Interviewer: We have a nanobody and its target, a histidine kinase N-terminal domain-containing protein from Eubacteriales, possibly just one domain of it.

Target: MTNTIKKISTAQTYLNNNEIEKIIEVSKSLDLMASFYEADVFIDVLSKFDDEAIVVAHGRPKEKSMYCENVIGKKALIENEPGVIKCLKTGERVRDIKALTQEYKLVKQNIQPITLDDKVLAVLIVEKDISSEVKNAFNASEDEENKN

Starting nanobody: QVQLQESGGGLVQAGGSLRLSCAASGGTSSIIGMGWFRQAPGKEREFVAASIIVIDVTYYADSVRGRFTISRDNAKNTVYLEMNSLKPEDTAVYYCAARRTIDTFKMEPESFDFWGQGTQVTVSS

This is the structural model for those sequences.
Amino acid sequence: MTNTIKKISTAQTYLNNNEIEKIIEVSKSLDLMASFYEADVFIDVLSKFDDEAIVVAHGRPKEKSMYCENVIGKKALIENEPGVIKCLKTGERVRDIKALTQEYKLVKQNIQPITLDDKVLAVLIVEKDISSEVKNAFNASEDEENKN
Amino acid sequence: QVQLQESGGGLVQAGGSLRLSCAASGGTSSIIGMGWFRQAPGKEREFVAASIIVIDVTYYADSVRGRFTISRDNAKNTVYLEMNSLKPEDTAVYYCAARRTIDTFKMEPESFDFWGQGTQVTVSS
């Protein structure tokens, strides 16, 4: 995790060494956070290209992750995950924003900045899979329609 | 039966804008999402943009991001595609599509159950 964060951040961002070390320090707690929230937790950084974020770290919940494959190094695009970019650019927390990810995961995201001296370096993202809740709500609505 | 009617296609110069509309009628309460695909001559039908109505989420293909915007008028069961900064490569027949299928959120033609007749968009150089 540490080597991958350094590699991506050095190659694809304007982050300096002190900023990268701050991100690495936060990343040491990702698995604990994922277990506490019972959810996948990510750290994303803003790339050199505007309106694009890159996944640099992933904390997996102990029992079940939405993600079977490695997503580190994959990109988040503003049009499809606007909360991630909004938080990276403004430093404002974003809560309960729904998104369809490039992995076609329907998620609810809570997003907050990782900062150093009031500069946003990265964002911490807690993702909850809401696919089953949406399917259950839709199926219940269909059942009521069919009874009537 | 769900029926979809597109409008707003036409001829436009490169760099120009168009707004497509798709009105849905018949049995629309079962629709979970609506969107747009396009097909250029000799090419396969490709995804453009979709709105997942039941959760108010939008999704865009990489080729149109930053240039196209999908929006929706729930009162009229209508979706819109605002197309800006148009390129000759955007020339295609644009199809409105609607989905009832909730088993997957993949943006493939096979995931959409109802289709409009299509509207031609031609972008001249």

How does the nanobody sit?

Designer: All the structures and binding effects here are computed, not measured. Numbering runs sequentially along each chain, not by an antibody scheme.

The nanobody's CDR2 lies on the target's strands, with Ile55, Val57 and Tyr59 covering a patch that includes target Lys98, Leu100 and Tyr104. From CDR3, Phe105 rests on target Leu100 and Leu106, while Lys106 and Met107 meet target Tyr104. On the helical side, nanobody Ile32 and Ile102 touch target Phe138, and nanobody Ser29 hydrogen-bonds to target Glu145. The framework joins in, its Arg65 forming a salt bridge with Glu79 in a target loop.

Each variant is compared with the parent sequence, meaning the best design so far.

Interviewer: Tell me if S30D+F105Y compromises binding.

Designer: Yes, predicted binding is compromised, so the parent stays. Nanobody Ser30 only grazes target Phe138, while Phe105 sits on two target leucines. The variant has no reliable pose, so either the new charge or the new hydroxyl could be responsible.

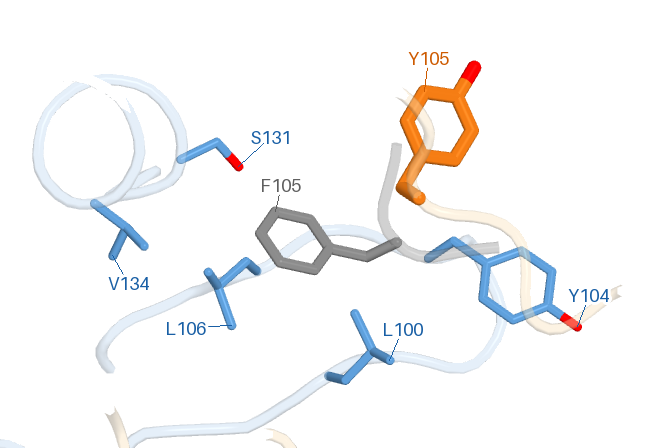
F105Y overlaid on the parent's pose near target Leu100 and Leu106, with the old side chain gray, the new one orange and target residues blue. Throughout, dashed lines are the polar contacts of just the one model drawn; the text counts only contacts that most of the models share.

Interviewer: If Y59M+M107L were adopted, would it be worth keeping?

Designer: Yes, predicted binding improves greatly, and this becomes the parent. Met59 keeps the tyrosine's contacts with target Asn80, Leu100 and Tyr104 and adds Gln102. Leu107 rests on target Tyr104, as the methionine did. Nearby, nanobody Ile52 and Ile55 gain contact with target Leu100, and Ile55 also with Ala99. A flexible methionine may let CDR2 settle closer than a rigid ring allows, though the two mutations can't be credited separately.

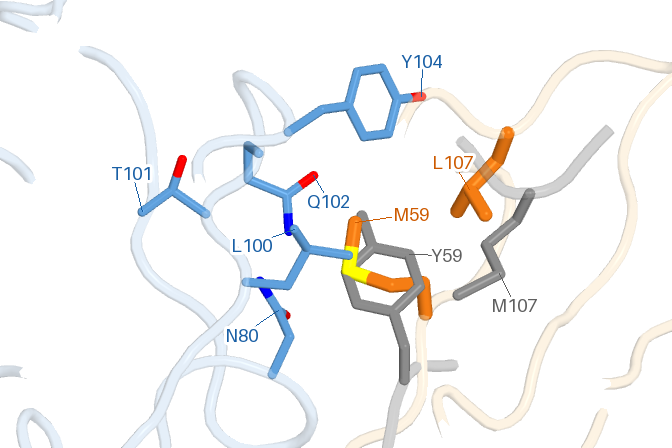
Y59M+M107L with target Asn80, Leu100, Gln102 and Tyr104.

Interviewer: Does V57T+L107G leave binding intact?

Designer: No, it severely impairs predicted binding. In the parent, nanobody Val57 leans on target Asn80 and Leu107 on target Tyr104. Threonine makes one position more polar and glycine strips the other of its side chain. Both could cost nonpolar contact, but the variant's placement is too uncertain to tell.

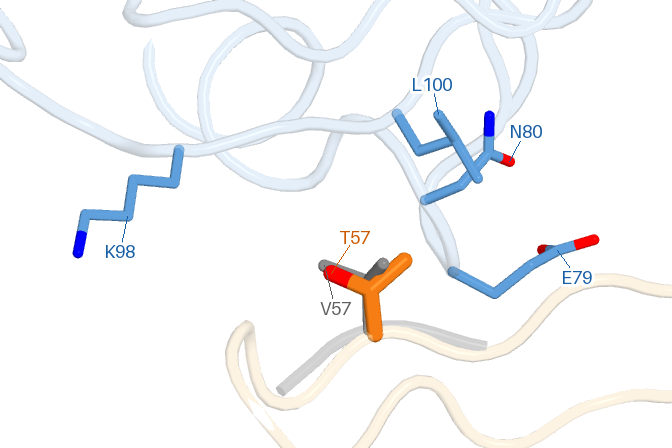
V57T overlaid on the parent's pose near target Glu79, Asn80, Lys98 and Leu100.

Interviewer: Tell me if F105Y alone compromises binding.

Designer: Yes, predicted binding falls sharply, and no convincing pose emerges. Tyrosine adds just a hydroxyl to a ring that lies against target Leu100 and Leu106. I infer that this greasy spot lacks either room for it or a hydrogen-bond partner.

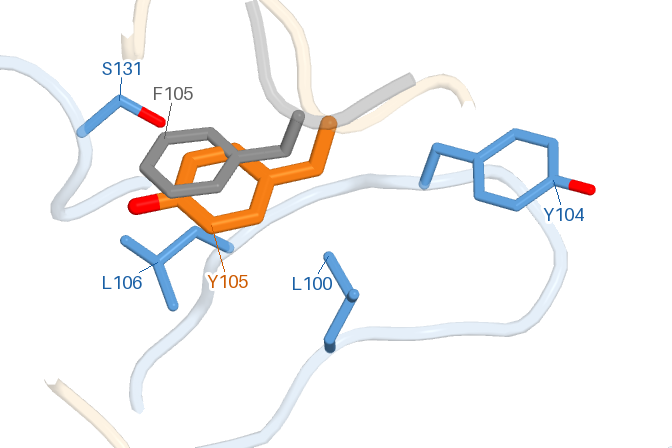
F105Y with target Leu100, Tyr104, Leu106 and Ser131.

Interviewer: Would I32F be worth keeping?

Designer: Yes, predicted binding improves, and it joins the parent. The contacts don't explain why. Ile32 sits against target Phe138, whereas Phe32 only brushes that ring and target Val134, and nanobody Arg65 loses its packing against target Glu79.

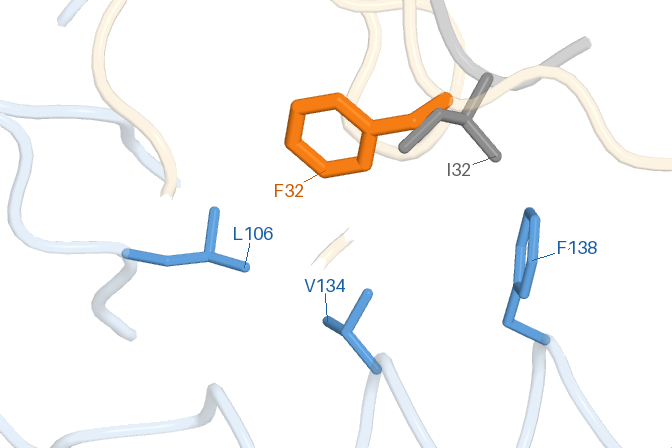
I32F with target Leu106, Val134 and Phe138.

Interviewer: Does G33S+F105W leave binding intact?

Designer: No, predicted binding is badly impaired, with no dependable pose. Nanobody Gly33 has no stable contact, but Phe105 is by now nestled among target Leu100, Leu106, Ser131 and Lys135. Tryptophan may be too bulky there, although this pair doesn't isolate it.

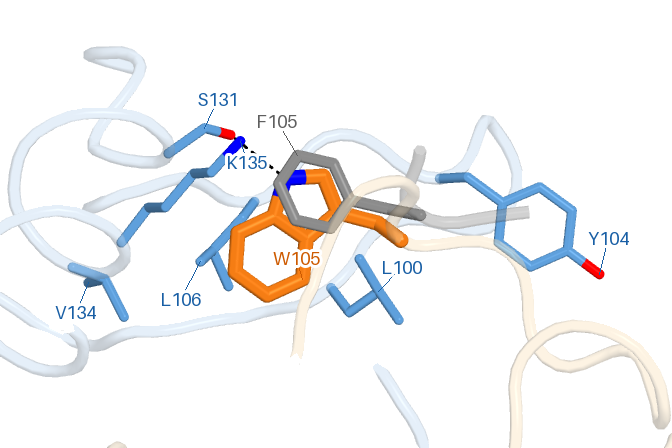
F105W with target Leu100, Leu106, Ser131 and Lys135.

Interviewer: Tell me if S29K+G33S compromises binding.

Designer: It doesn't; it strengthens predicted binding, and both mutations carry forward. Where Ser29 offers a hydrogen bond to target Glu145, Lys29 lies along target Glu142 and makes a backbone hydrogen bond with Glu145. A positive side chain plausibly suits this acidic stretch of helix. Nanobody Arg65 also regains its packing on target Glu79.

Position 33 still makes no lasting contact, though serine could act indirectly. Its being tolerated here points to tryptophan as the previous variant's problem.

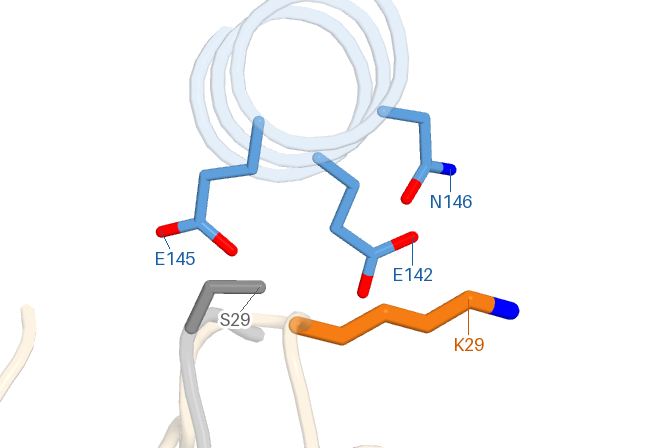
S29K near target Glu142, Glu145 and Asn146, with the earlier nanobody overlaid on the new pose.

Interviewer: If V57G+K106M were adopted, would it be worth keeping?

Designer: No, predicted binding declines steeply. Met106 still lies on target Tyr104, as the lysine does, but Gly57 loses the valine's hold on target Asn80. The backbone-to-backbone hydrogen bond between nanobody Thr58 and target Glu79 disappears, as does Lys29's contact with target Glu142. The visible damage suggests glycine, but losing the lysine's charge may matter too.

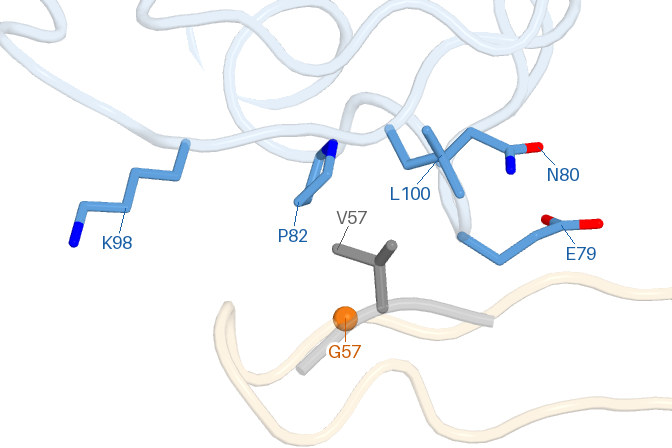
V57G with target Glu79, Asn80, Pro82 and Lys98.

Interviewer: Does V57S leave binding intact?

Designer: No, it impairs predicted binding. Serine only skims target Glu79 and Asn80, and nanobody Thr58 again loses its backbone bond. Since this mutation comes alone, it supports the idea that valine's branched, nonpolar side chain steadies CDR2 against the target loop. That also fits the threonine and glycine variants.

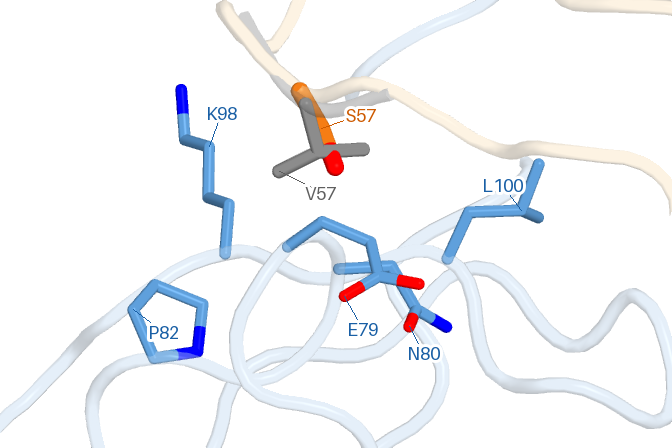
V57S with target Glu79, Asn80, Pro82 and Lys98.

Interviewer: Tell me if R100I compromises binding.

Designer: Yes, predicted binding is weaker. Arginine and isoleucine at this CDR3 position both just graze target Phe138, and nanobody Phe105 even gains contact with target Lys135, so the contacts offer no explanation. Arginine's charge might suit the acidic helix, but that is conjecture.

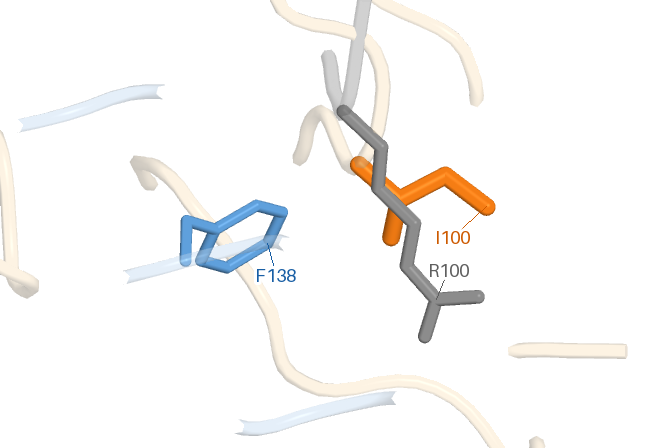
R100I with target Phe138.

Interviewer: Would I31F be worth adopting?

Designer: Yes, predicted binding improves, and the parent takes it on. Both side chains touch target Phe138 only lightly. The ring might help shape CDR1, but no new contact accounts for the gain.

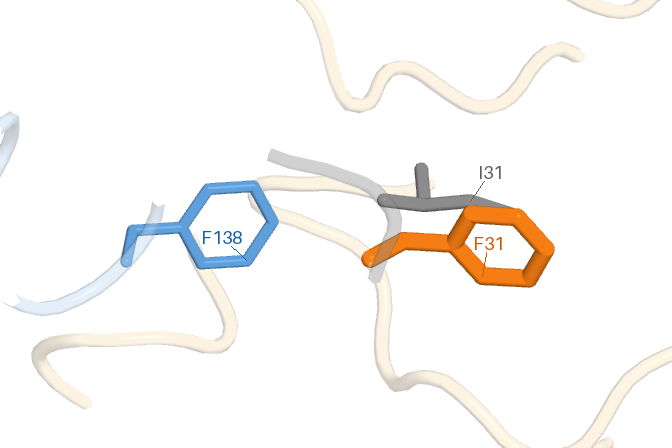
I31F with target Phe138.

Interviewer: Does I55Y+T58V leave binding intact?

Designer: No, predicted binding is far poorer. Nanobody Ile55 spans target Lys98, Ala99, Leu100 and Leu106; tyrosine keeps only Lys98 and reaches Val134 instead. Val58 lacks the threonine's backbone bond to target Glu79. Nanobody Val57 slides from target Asn80 toward Lys98 and Ala99, and Lys29 loses its packing on both helix glutamates. The interface seems to shift, perhaps to accommodate the larger ring, though either mutation could contribute.

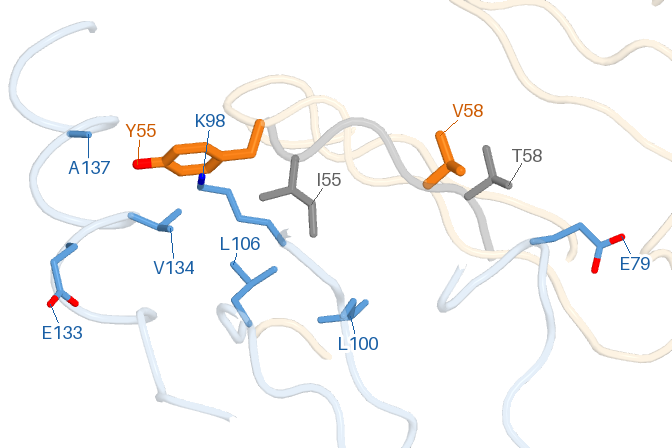
I55Y+T58V with target Glu79, Lys98, Leu100, Leu106 and Val134.

Interviewer: Tell me if S30I+F105V compromises binding.

Designer: Yes, predicted binding drops. Ile30 still brushes target Phe138 but loses the serine's faint contact with target Glu145. Val105 keeps target Leu100, Tyr104 and Leu106 but falls short of Ser131. Valine may underfill a site that tyrosine and tryptophan overfill, although S30I clouds that reading.

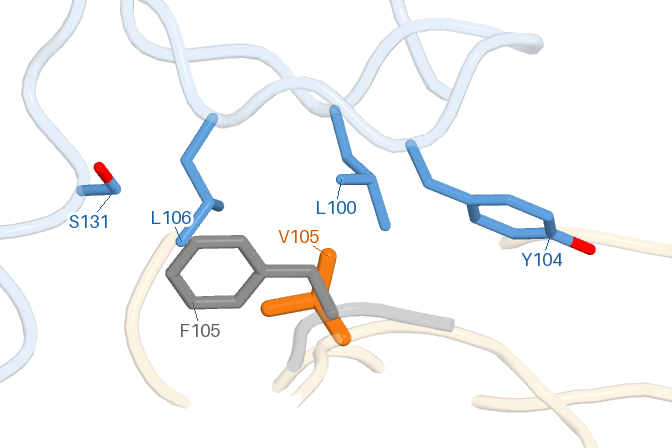
F105V with target Leu100, Tyr104, Leu106 and Ser131.

Interviewer: If V54S+R100I were adopted, would it be worth keeping?

Designer: No, predicted binding declines. In the current parent, nanobody Val54 and Arg100 both press on target Phe138. Ser54 merely brushes target Val134, and Ile100 only skims target Phe138 and Glu142. Nanobody Ile55 also slips off target Ala99 and Leu100 toward Val134. Uncovering Phe138 is a plausible cost, but R100I has already been unfavorable alone, so the serine's share is unclear.

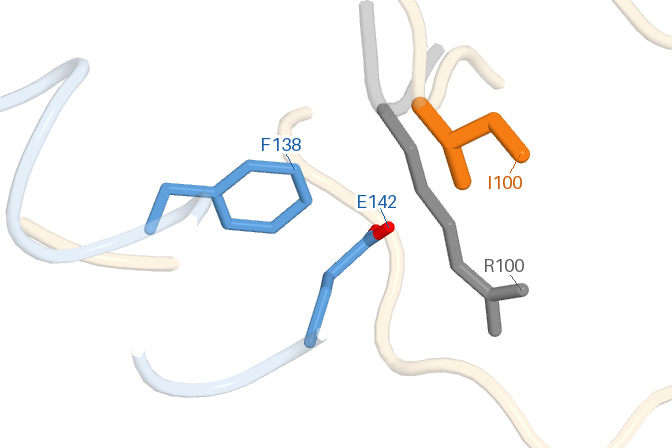
R100I with target Phe138 and Glu142.

Interviewer: Does S30G+F31I leave binding intact?

Designer: No, it impairs predicted binding. Both positions still graze target Phe138, but Gly30 no longer reaches target Glu145. Nanobody Lys29 loses target Glu142, and Arg65 loses a hydrogen bond to the backbone of target Asp51. Undoing the favorable I31F could be explanation enough, and glycine may also loosen CDR1.

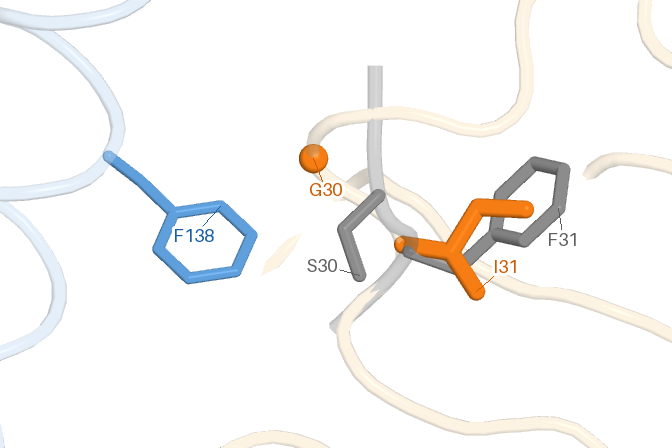
S30G+F31I with target Phe138.

Interviewer: Tell me if T28H compromises binding.

Designer: No, predicted binding is essentially unchanged, so the parent keeps threonine. Either residue makes only glancing contact with target Glu145, as fits a position at the rim of the interface.

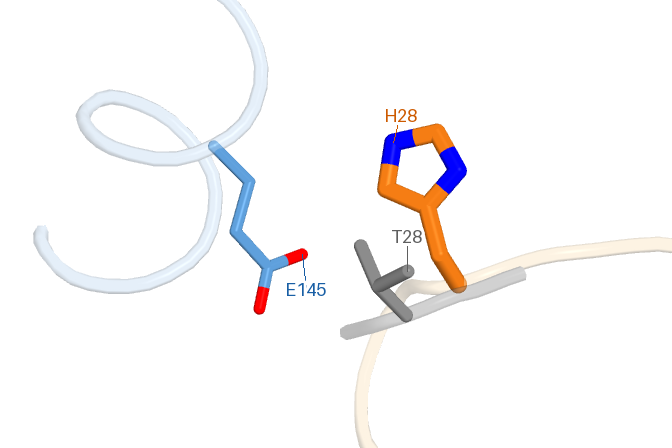
T28H with target Glu145.

Interviewer: Would K29L be worth keeping?

Designer: No, predicted binding declines sharply, and the pose becomes uncertain. The parent's Lys29 lies along target Ser141, Glu142 and Glu145, with a hydrogen bond to Ser141 and a backbone one with Glu145. Leucine has neither a charge nor a side-chain hydrogen-bond donor, so it probably suits this polar surface poorly.

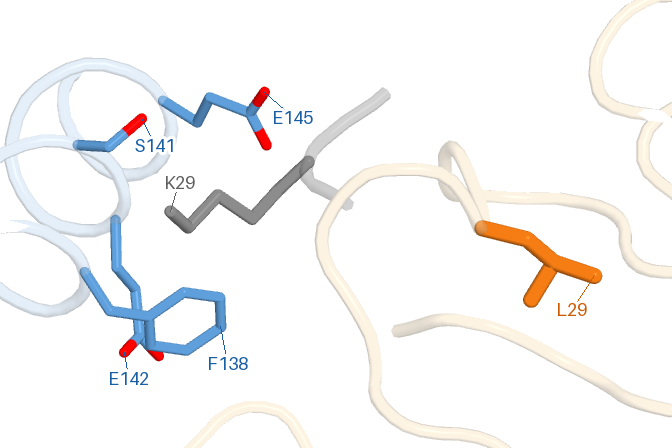
K29L overlaid on the parent's pose near target Ser141, Glu142 and Glu145.

Interviewer: Does K29I leave binding intact?

Designer: No, predicted binding suffers greatly. Ile29 holds none of the lysine's contacts. Nanobody Phe31 picks up target Glu145 and Val54 picks up target Val134, but Phe32 and Arg100 come off target Phe138, and Phe105 off target Ser131. Given that serine and lysine both engage the helix, I infer that position 29 needs polarity to anchor CDR1.

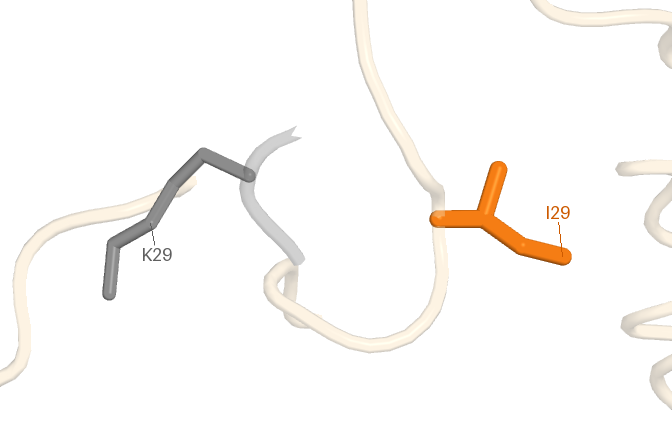
K29I with the earlier nanobody overlaid on the new pose and no target residue close enough to draw.

Interviewer: Which design comes out best overall?

Designer: The one carrying S29K+I31F+I32F+G33S+Y59M+M107L. It is predicted to bind far better than the starting nanobody, and its interface is modelled with confidence.

Final nanobody: QVQLQESGGGLVQAGGSLRLSCAASGGTKSFFSMGWFRQAPGKEREFVAASIIVIDVTMYADSVRGRFTISRDNAKNTVYLEMNSLKPEDTAVYYCAARRTIDTFKLEPESFDFWGQGTQVTVSS

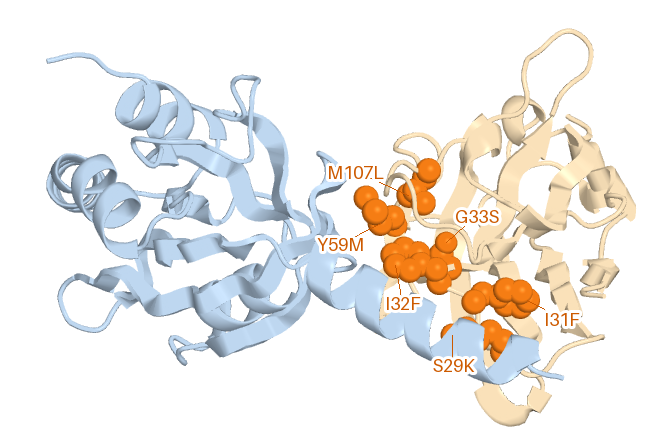
The final complex, with the target pale blue, the nanobody pale orange and side chains that differ from the start as orange spheres.

Interviewer: So what does this target want from a binder?

Designer: The predictions favor well-fitted nonpolar side chains over target Leu100, Tyr104 and Leu106. The nanobody supplies Ile52, Ile55 and Phe105, plus Met59 and Leu107, the pair behind the largest step forward. At the target's Glu79–Asn80 loop, they favor nanobody Val57, alongside Thr58's backbone bond and Arg65's salt bridge.

On the helix, target Phe138 is covered by nanobody Phe32, Val54, Arg100 and Ile102. Phenylalanine is favored at nanobody positions 31 and 32, though the contacts don't show why. The acidic stretch around target Glu142 and Glu145 calls for a polar partner at position 29, with lysine in the best design.

Taken singly, the changes to avoid are leucine or isoleucine at nanobody position 29, serine at 57, isoleucine at 100 and tyrosine at 105. The predictions also argue against tyrosine at 55, threonine or glycine at 57, and tryptophan or valine at 105, with less certainty because each comes paired with another mutation.